Designing a nanobody against ribosomal protein bS6

A tryptophan on a β-strand, with an arginine close by, was the landmark of this site on the target, small ribosomal subunit protein bS6 from Katanobacteria. The binder was a 125-residue nanobody. All structures and binding effects described here came from computer prediction, not from experiments.

Target sequence: MCYNHSDMTKQYELLVIGDQEVEESQFIDDVSAVLLDHAAEINKKSVWGLRTLAYPIKKKNQGRYILFEFESKSPKQIEEIVKGLRIIEAILRFSVVSVKSK

Starting nanobody: QVQLVESGGGSVQAGGSLRLSCAASGSISSIRIMGWFRQAPGKEREGVAALIPEFGLTYYANSVKGRFTVSLDNAKNTVYLQMNSLKPEDTALYYCAAALRFSPHALEPSVYDYWGQGTQVTVSA

The two are predicted to dock like this:
């Protein structure tokens, strides 16, 4: 009778590295807008801080690390989120991963 | 499921070097953080080094900075811990661990979901 209802709504983590020269709140707003434009529900935003990169990315030696925890109901929406994030010039690197249900 | 197998432990005199290996198998594409931990007798398990491979982000305990280096061979799905300038206080059972979620607390054991069986490192004076 009871099976895992969370199989339809999936949890995701987005770890994003932003250019230090872009203001932190503006960067967070820009990334958030992409998530929200594609019907993601943002559960938490965690600022890890400015960190030195092990190797330069786009000629930058530091980056601002921010973790977004969000929900999405559709793998199609994730594909659109990824496309949207790739357009943001201030993003040095990002990764979107699904979270295993517990 | 992720399986982790450590190797490369042994005995060495102070000042020597060892390279530990951790071979990962199973659902390895789900791994976000690889970490090395150690536990000496009578002490709590402590983080030594960790790597977030996709971002090239590394973490080291203050006690090992400059002496230990963590690295990854993607082709072999193997993470390494190069330990140089070894000291008697480095003697411990060394564990490899894998986490399925990103975390800024990569040296904290509670972040990790899978653990190896450990490999003994003994450094004599």
């Amino acid at each position: 009778m009871c099976y895992n209802h969370s199989d339809m709504t999936k949890q995701y983590e987005l770890l994003v590295i932003g250019d230090q020269e872009v203001e932190e709140s503006q960067f967070i707003d820009d990334v958030s807008a992409v998530l929200l434009d594609h019907a993601a529900e943002i559960n938490k935003k965690s600022v890890w801080g400015l960190r030195t990169l092990a190797y330069p990315i786009k000629k930058k030696n530091q980056g601002r690390y921010i973790l977004f925890e969000f929900e999405s109901k559709s793998p199609k929406q994730i594909e659109e989120i990824v496309k949207g994030l790739r357009i943001i010039e201030a993003i040095l690197r990002f990764s979107v991963v699904s979270v295993k249900s517990k | 499921q992720v399986q982790l197998v450590e190797s490369g432990g042994g005995s060495v005199q102070a000042g020597g070097s060892l390279r530990l290996s951790c071979a990962a198998s199973g659902s390895i594409s789900s791994i976000r953080i690889m970490g090395w931990f150690r536990q000496a007798p009578g002490k709590e398990r402590e983080g030594v080094a960790a790597l977030i491979p996709e971002f090239g982000l590394t973490y080291y305990a203050n006690s090992v900075k400059g002496r230990f280096t963590v690295s990854l061979d993607n082709a072999k799905n193997t993470v390494y811990l190069q330990m140089n300038s070894l000291k008697p206080e480095d003697t411990a059972l060394y564990y490899c661990a894998a986490a399925l979620r990103f975390s800024p607390h990569a040296l904290e054991p509670s972040v990790y979901d899978y653990w190896g069986q450990g490999t003994q490192v003994t450094v004599s004076a």

Residues are numbered sequentially along each chain, not by an antibody convention. At the start, the target's Trp48 was flanked by binder Ile52 from CDR2 and Phe102 and Pro104 from CDR3. Each mutant was built from the best design so far, called the working design, and compared with it.

1. With tryptophan in place of Phe55 in CDR2, computed binding went down. The phenylalanine had rested against target Leu15, Ile17, Arg93, Phe94 and Ser95, whereas the mutant could not be placed reliably on the target. The larger indole ring may not have fitted this partly hydrophobic patch.

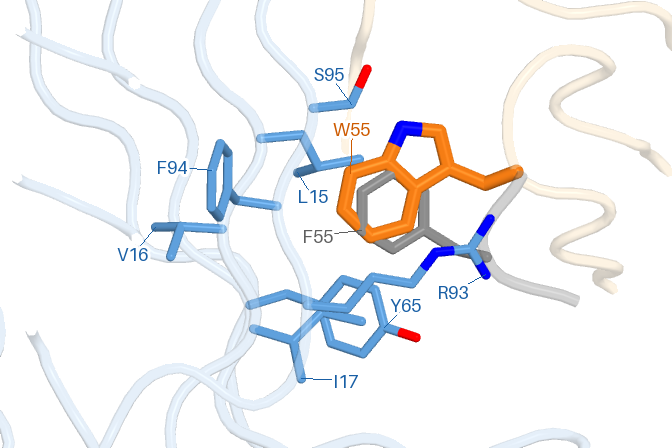
Tryptophan in place of Phe55 near target Leu15, Ile17 and Phe94, with the old side chain gray, the new one orange and target residues blue. Each close-up shows one of several predicted models, with close polar atoms joined by dashes; only those that persist from model to model count as bonds in the text.

2. Arginine in place of Leu100 in CDR3 left predicted affinity about the same. The leucine had only grazed target Lys100, and the arginine only grazed target Lys102, so little was gained or lost. The starting design stayed.

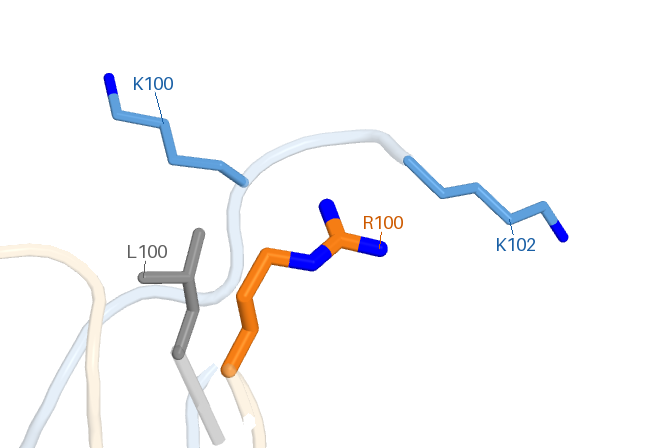
Arginine in place of Leu100, beside target Lys100 and Lys102.

3. Tryptophan in place of Pro104 in CDR3 made little difference in silico. It kept the contact with target Trp48 and reached Arg51, while binder Ser30 and Leu100 settled against target Lys100 and Lys102, respectively. The extra contact brought no evident benefit, and the substitution was not kept.

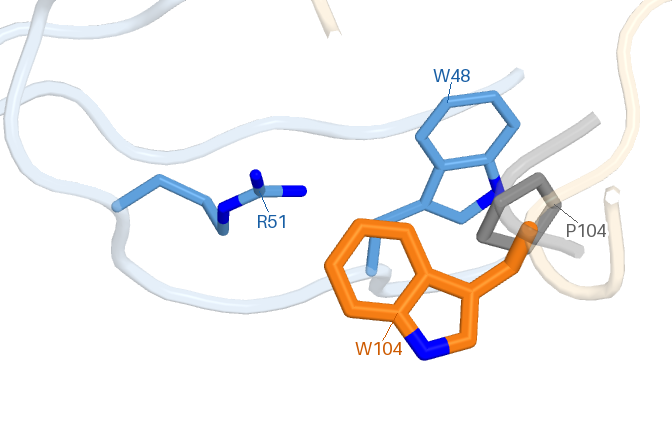
Tryptophan in place of Pro104, with target Trp48 and Arg51.

4. Glutamate in place of Arg32 (CDR1), tryptophan in place of Phe55, lysine in place of Gly56 and valine in place of Pro104 gave a poorer predicted binder. Arg32 had lain against target Val97 and Gly56 had brushed target Ala54, but the mutant's binding geometry was uncertain. Trp55 had already been unfavorable alone, though the others may have contributed.

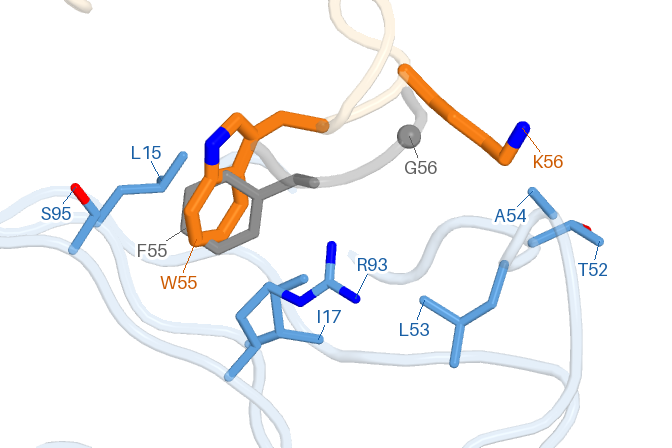
Tryptophan in place of Phe55 and lysine in place of Gly56, near target Leu15, Ile17 and Ala54.

5. A mutant with glycine in place of Arg32, serine in place of Tyr59, and tyrosine in place of both Arg101 and Ser103 underperformed in silico. No dependable complex emerged. Binder Arg101 had formed salt bridges with target Glu13 and Glu69, which neutral tyrosine could not replace, but no single substitution could be blamed.

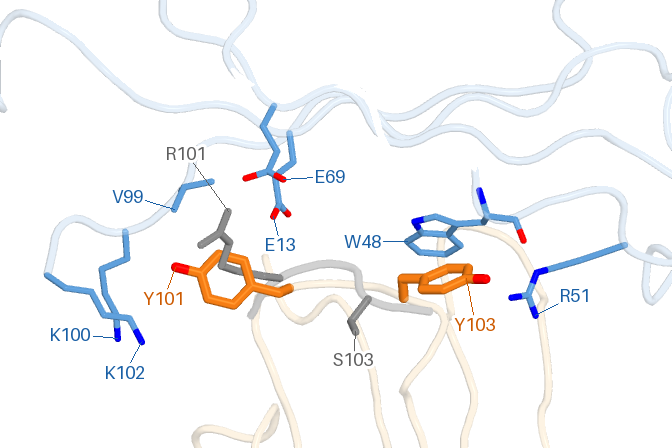
Tyrosine in place of Arg101 and Ser103, overlaid on the earlier design's pose near target Glu13, Trp48 and Glu69.

6. With glutamate in place of Pro104, predicted affinity rose sharply. Like proline, glutamate lay against target Trp48, but it also formed a salt bridge with target Arg51. Tryptophan had reached that arginine without benefit, so the complementary charge was the likely cause. This mutant became the working design.

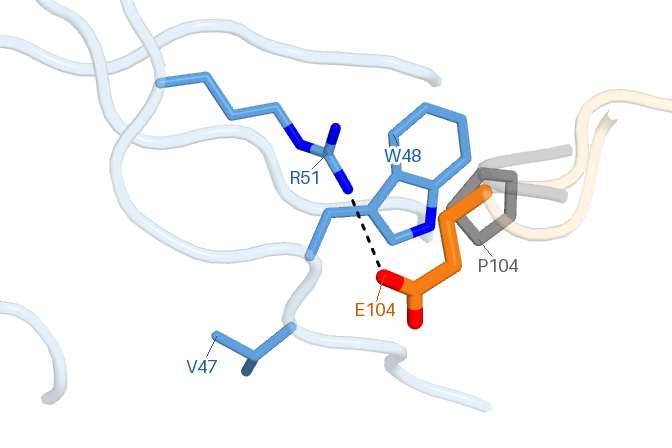
Glutamate in place of Pro104, with target Val47, Trp48 and Arg51.

7. Lysine in place of Arg101 was predicted to diminish binding. It still touched target Glu13 and Val99, but the salt bridges to Glu13 and Glu69 disappeared. Positive charge alone was apparently insufficient, perhaps because arginine's broad guanidinium group can span neighboring carboxylates more readily than lysine's amine.

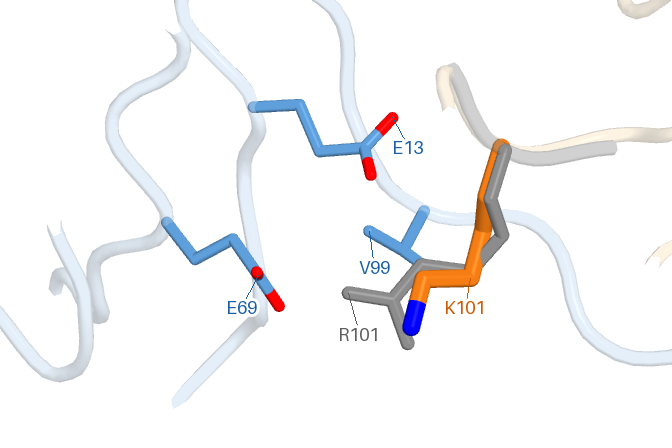
Lysine in place of Arg101, with target Glu13, Glu69 and Val99.

8. Aspartate in place of Ser30, glutamate in place of Leu100, tryptophan in place of Ser103 and phenylalanine in place of Glu104 sent computed binding far down. Asp30 gained a salt bridge to target Lys100, but Phe104 kept only the Trp48 contact, losing the bridge to target Arg51. Binder positions 100 and 113 also left target Lys102. The broken bridge was a plausible cause, though it was not isolated.

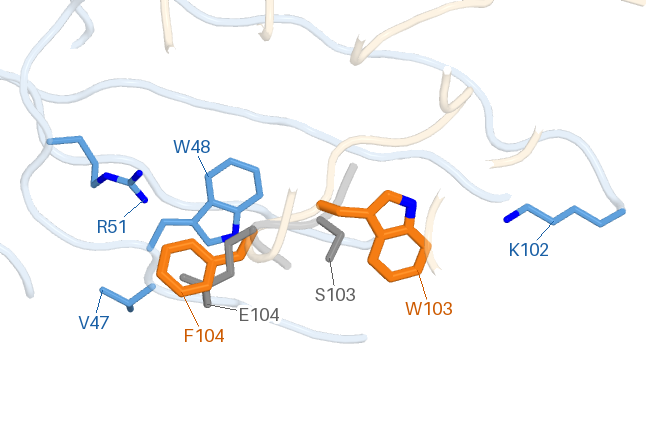
Phenylalanine in place of Glu104 and tryptophan in place of Ser103, near target Trp48 and Arg51.

9. With isoleucine in place of Leu100, predicted affinity held roughly steady. The similarly sized hydrophobic side chain retained target Lys102 and also reached target Lys100. The working design kept its leucine.

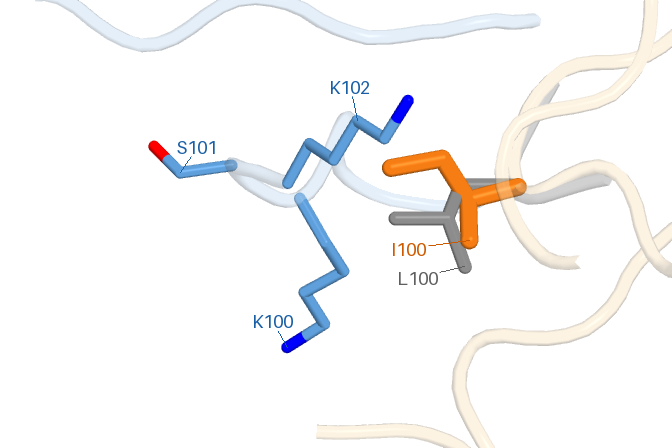
Isoleucine in place of Leu100, beside target Lys100, Ser101 and Lys102.

10. Tryptophan in place of Phe55, tyrosine in place of Arg101, threonine in place of Ser103 and leucine in place of Glu104 produced a much poorer predicted binder. Its position on the target was unresolved. It had altered the ring facing target Leu15 and Ile17 and removed the charged partners of Glu13, Glu69 and Arg51, so several losses probably combined.

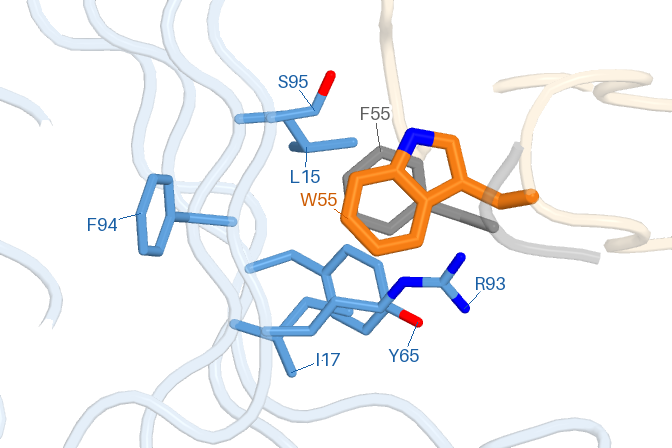
Tryptophan in place of Phe55, among target Leu15, Ile17, Tyr65 and Phe94.

11. When isoleucine stood in place of Glu104, predicted affinity fell steeply. Isoleucine contacted target Trp48 and Arg51 but could not form the salt bridge, and binder Asp113 lost touch with target Lys102. This single substitution strengthened the inference that charge mattered more than packing here.

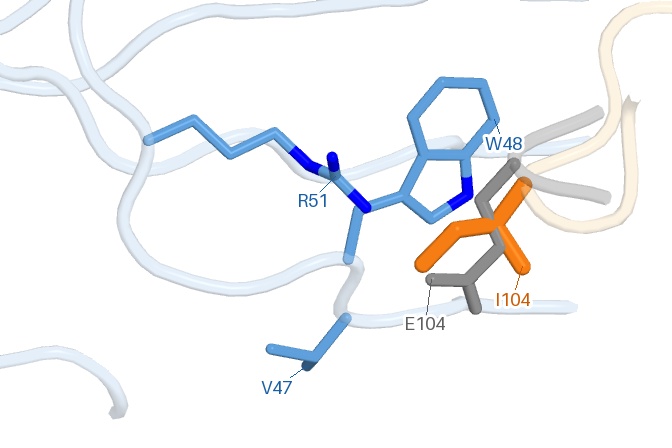
Isoleucine in place of Glu104, with target Val47, Trp48 and Arg51.

12. Phenylalanine in place of Tyr59 in CDR2 was predicted to boost binding. The tyrosine had skimmed target Trp48 and Arg51, and the phenylalanine, lacking the hydroxyl, skimmed only Arg51. These faint contacts did not explain the gain. Phe59 joined Glu104 in the working design.

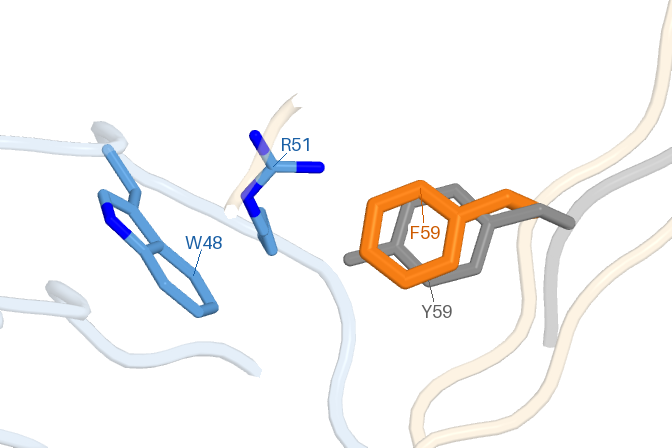
Phenylalanine in place of Tyr59, near target Trp48 and Arg51.

13. With tyrosine in place of Ser30, glycine in place of Phe55, arginine in place of Leu100 and phenylalanine in place of Tyr114, computed binding went down. Gly55 made backbone hydrogen bonds with target Ala54 and Tyr55 but gave up the ring's packing around target Leu15 and Ile17. Binder Glu54 shifted its backbone hydrogen bond from target Arg93 to Tyr65, and binder positions 100, 113 and 114 all lost target Lys102. Either the missing ring or the loosened hold on that lysine could have mattered.

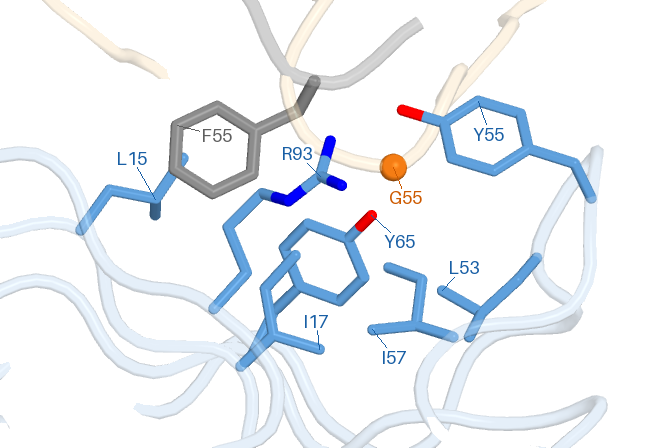
Glycine in place of Phe55, near target Leu15, Ile17, Tyr55 and Tyr65.

14. Isoleucine in place of Leu100, now alongside Phe59, left computed binding essentially unchanged. Either side chain lay against target Lys102, suggesting that they were interchangeable. Leucine stayed.

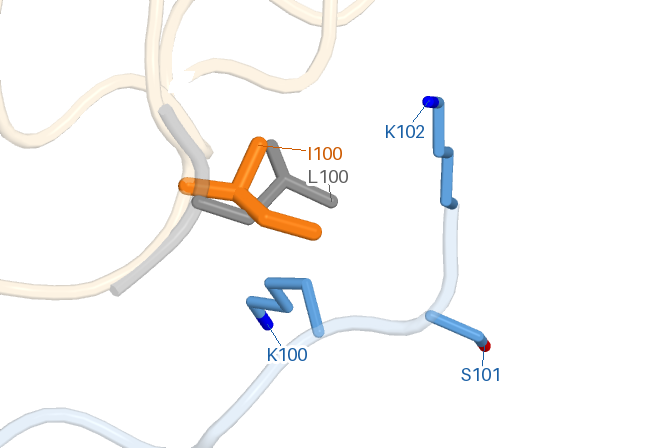
Isoleucine in place of Leu100, with target Lys100, Ser101 and Lys102.

15. The mutant with histidine in place of Leu100 underperformed in silico. Histidine made no lasting contact with the target. Binder Ser30 also left target Lys100, and hydrogen bonds from binder Arg32 to target Ser98 and binder Asp113 to target Lys102 vanished. Since arginine had been tolerated earlier, the problem may have been the ring's shape more than its polarity.

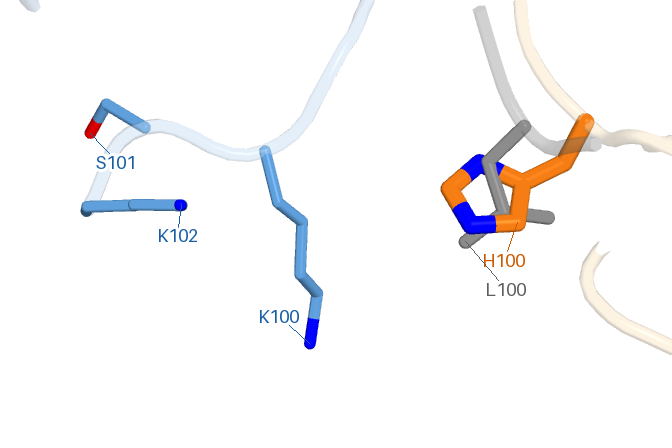
Histidine in place of Leu100, near target Lys100, Ser101 and Lys102.

16. Isoleucine in place of Ser103 in CDR3 was predicted to diminish binding greatly. Both side chains made only glancing contact with target Trp48. The losses lay elsewhere, as binder Ser30, Arg32 and Leu100 lost their interactions with target Lys100, Ser98 and Lys102, respectively. The bulkier, branched side chain may have disturbed the loop and the nanobody's seating.

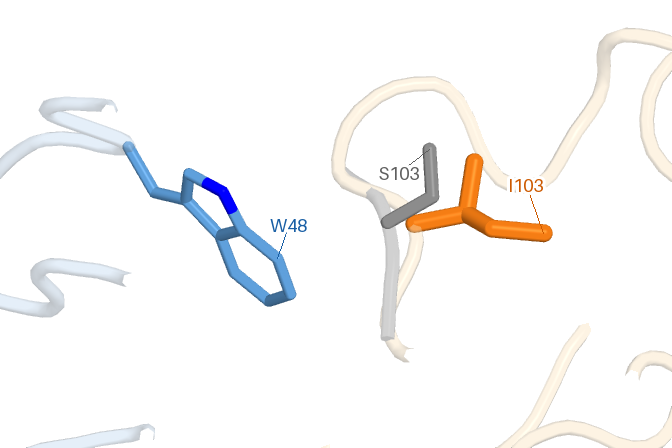
Isoleucine in place of Ser103, beside target Trp48.

17. A mutant with valine in place of Glu54, leucine in place of Gly56, isoleucine in place of Leu100 and serine in place of Ala106 outperformed the working design in silico. Val54 traded hydrogen bonds with target Arg93 and Ser95 for packing against Ser95, and Ile100 touched target Ser101 as well as Lys102. Leu56 only brushed target Ala54, and position 106 remained away from the target. Isoleucine alone had been neutral, and no substitution could be credited individually. All were kept.

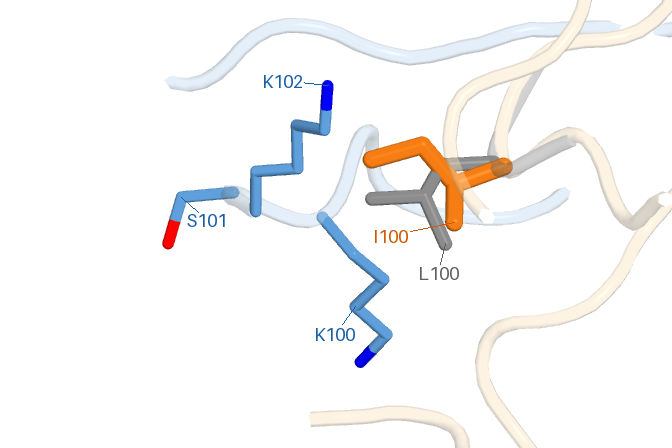
Isoleucine in place of Leu100, alongside target Lys100, Ser101 and Lys102.

This last mutant was the best overall, a far better predicted binder than the start, with a confidently modelled interface. It carried Val54, Leu56, Phe59, Ile100, Glu104 and Ser106.

Final nanobody: QVQLVESGGGSVQAGGSLRLSCAASGSISSIRIMGWFRQAPGKEREGVAALIPVFLLTFYANSVKGRFTVSLDNAKNTVYLQMNSLKPEDTALYYCAAAIRFSEHSLEPSVYDYWGQGTQVTVSA

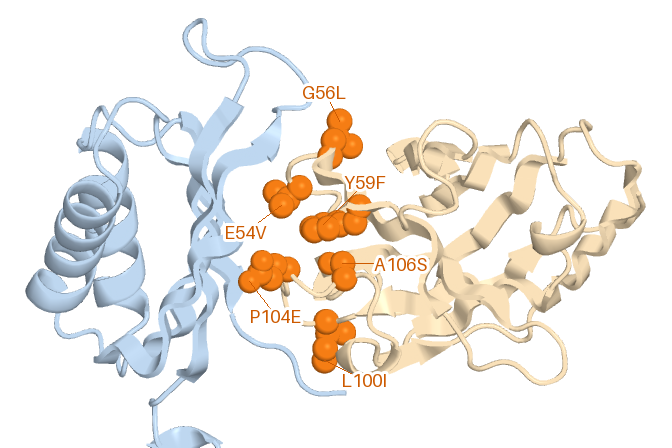
The final complex, with the target pale blue, the binder pale orange and the side chains that differ from the start as orange spheres.

The predictions favored matched charges around an aromatic and hydrophobic center. The binder did best with glutamate at 104, lying on target Trp48 and pairing with Arg51, and arginine at 101, pairing with target Glu13 and Glu69. Binder Phe55 covered the target's Leu15, Ile17 and Phe94 patch. Binder Ile52, Leu57 and Phe102 also packed around target Trp48, although they were never varied.

At the edges, the predictions favored phenylalanine over tyrosine at binder position 59, a small serine at 103, and leucine or isoleucine at 100, where binder Asp113 and Tyr114 helped hold target Lys102. They argued against tryptophan at 55, histidine at 100, lysine at 101, isoleucine at 103, and trading the charge at 104 for a hydrophobic side chain.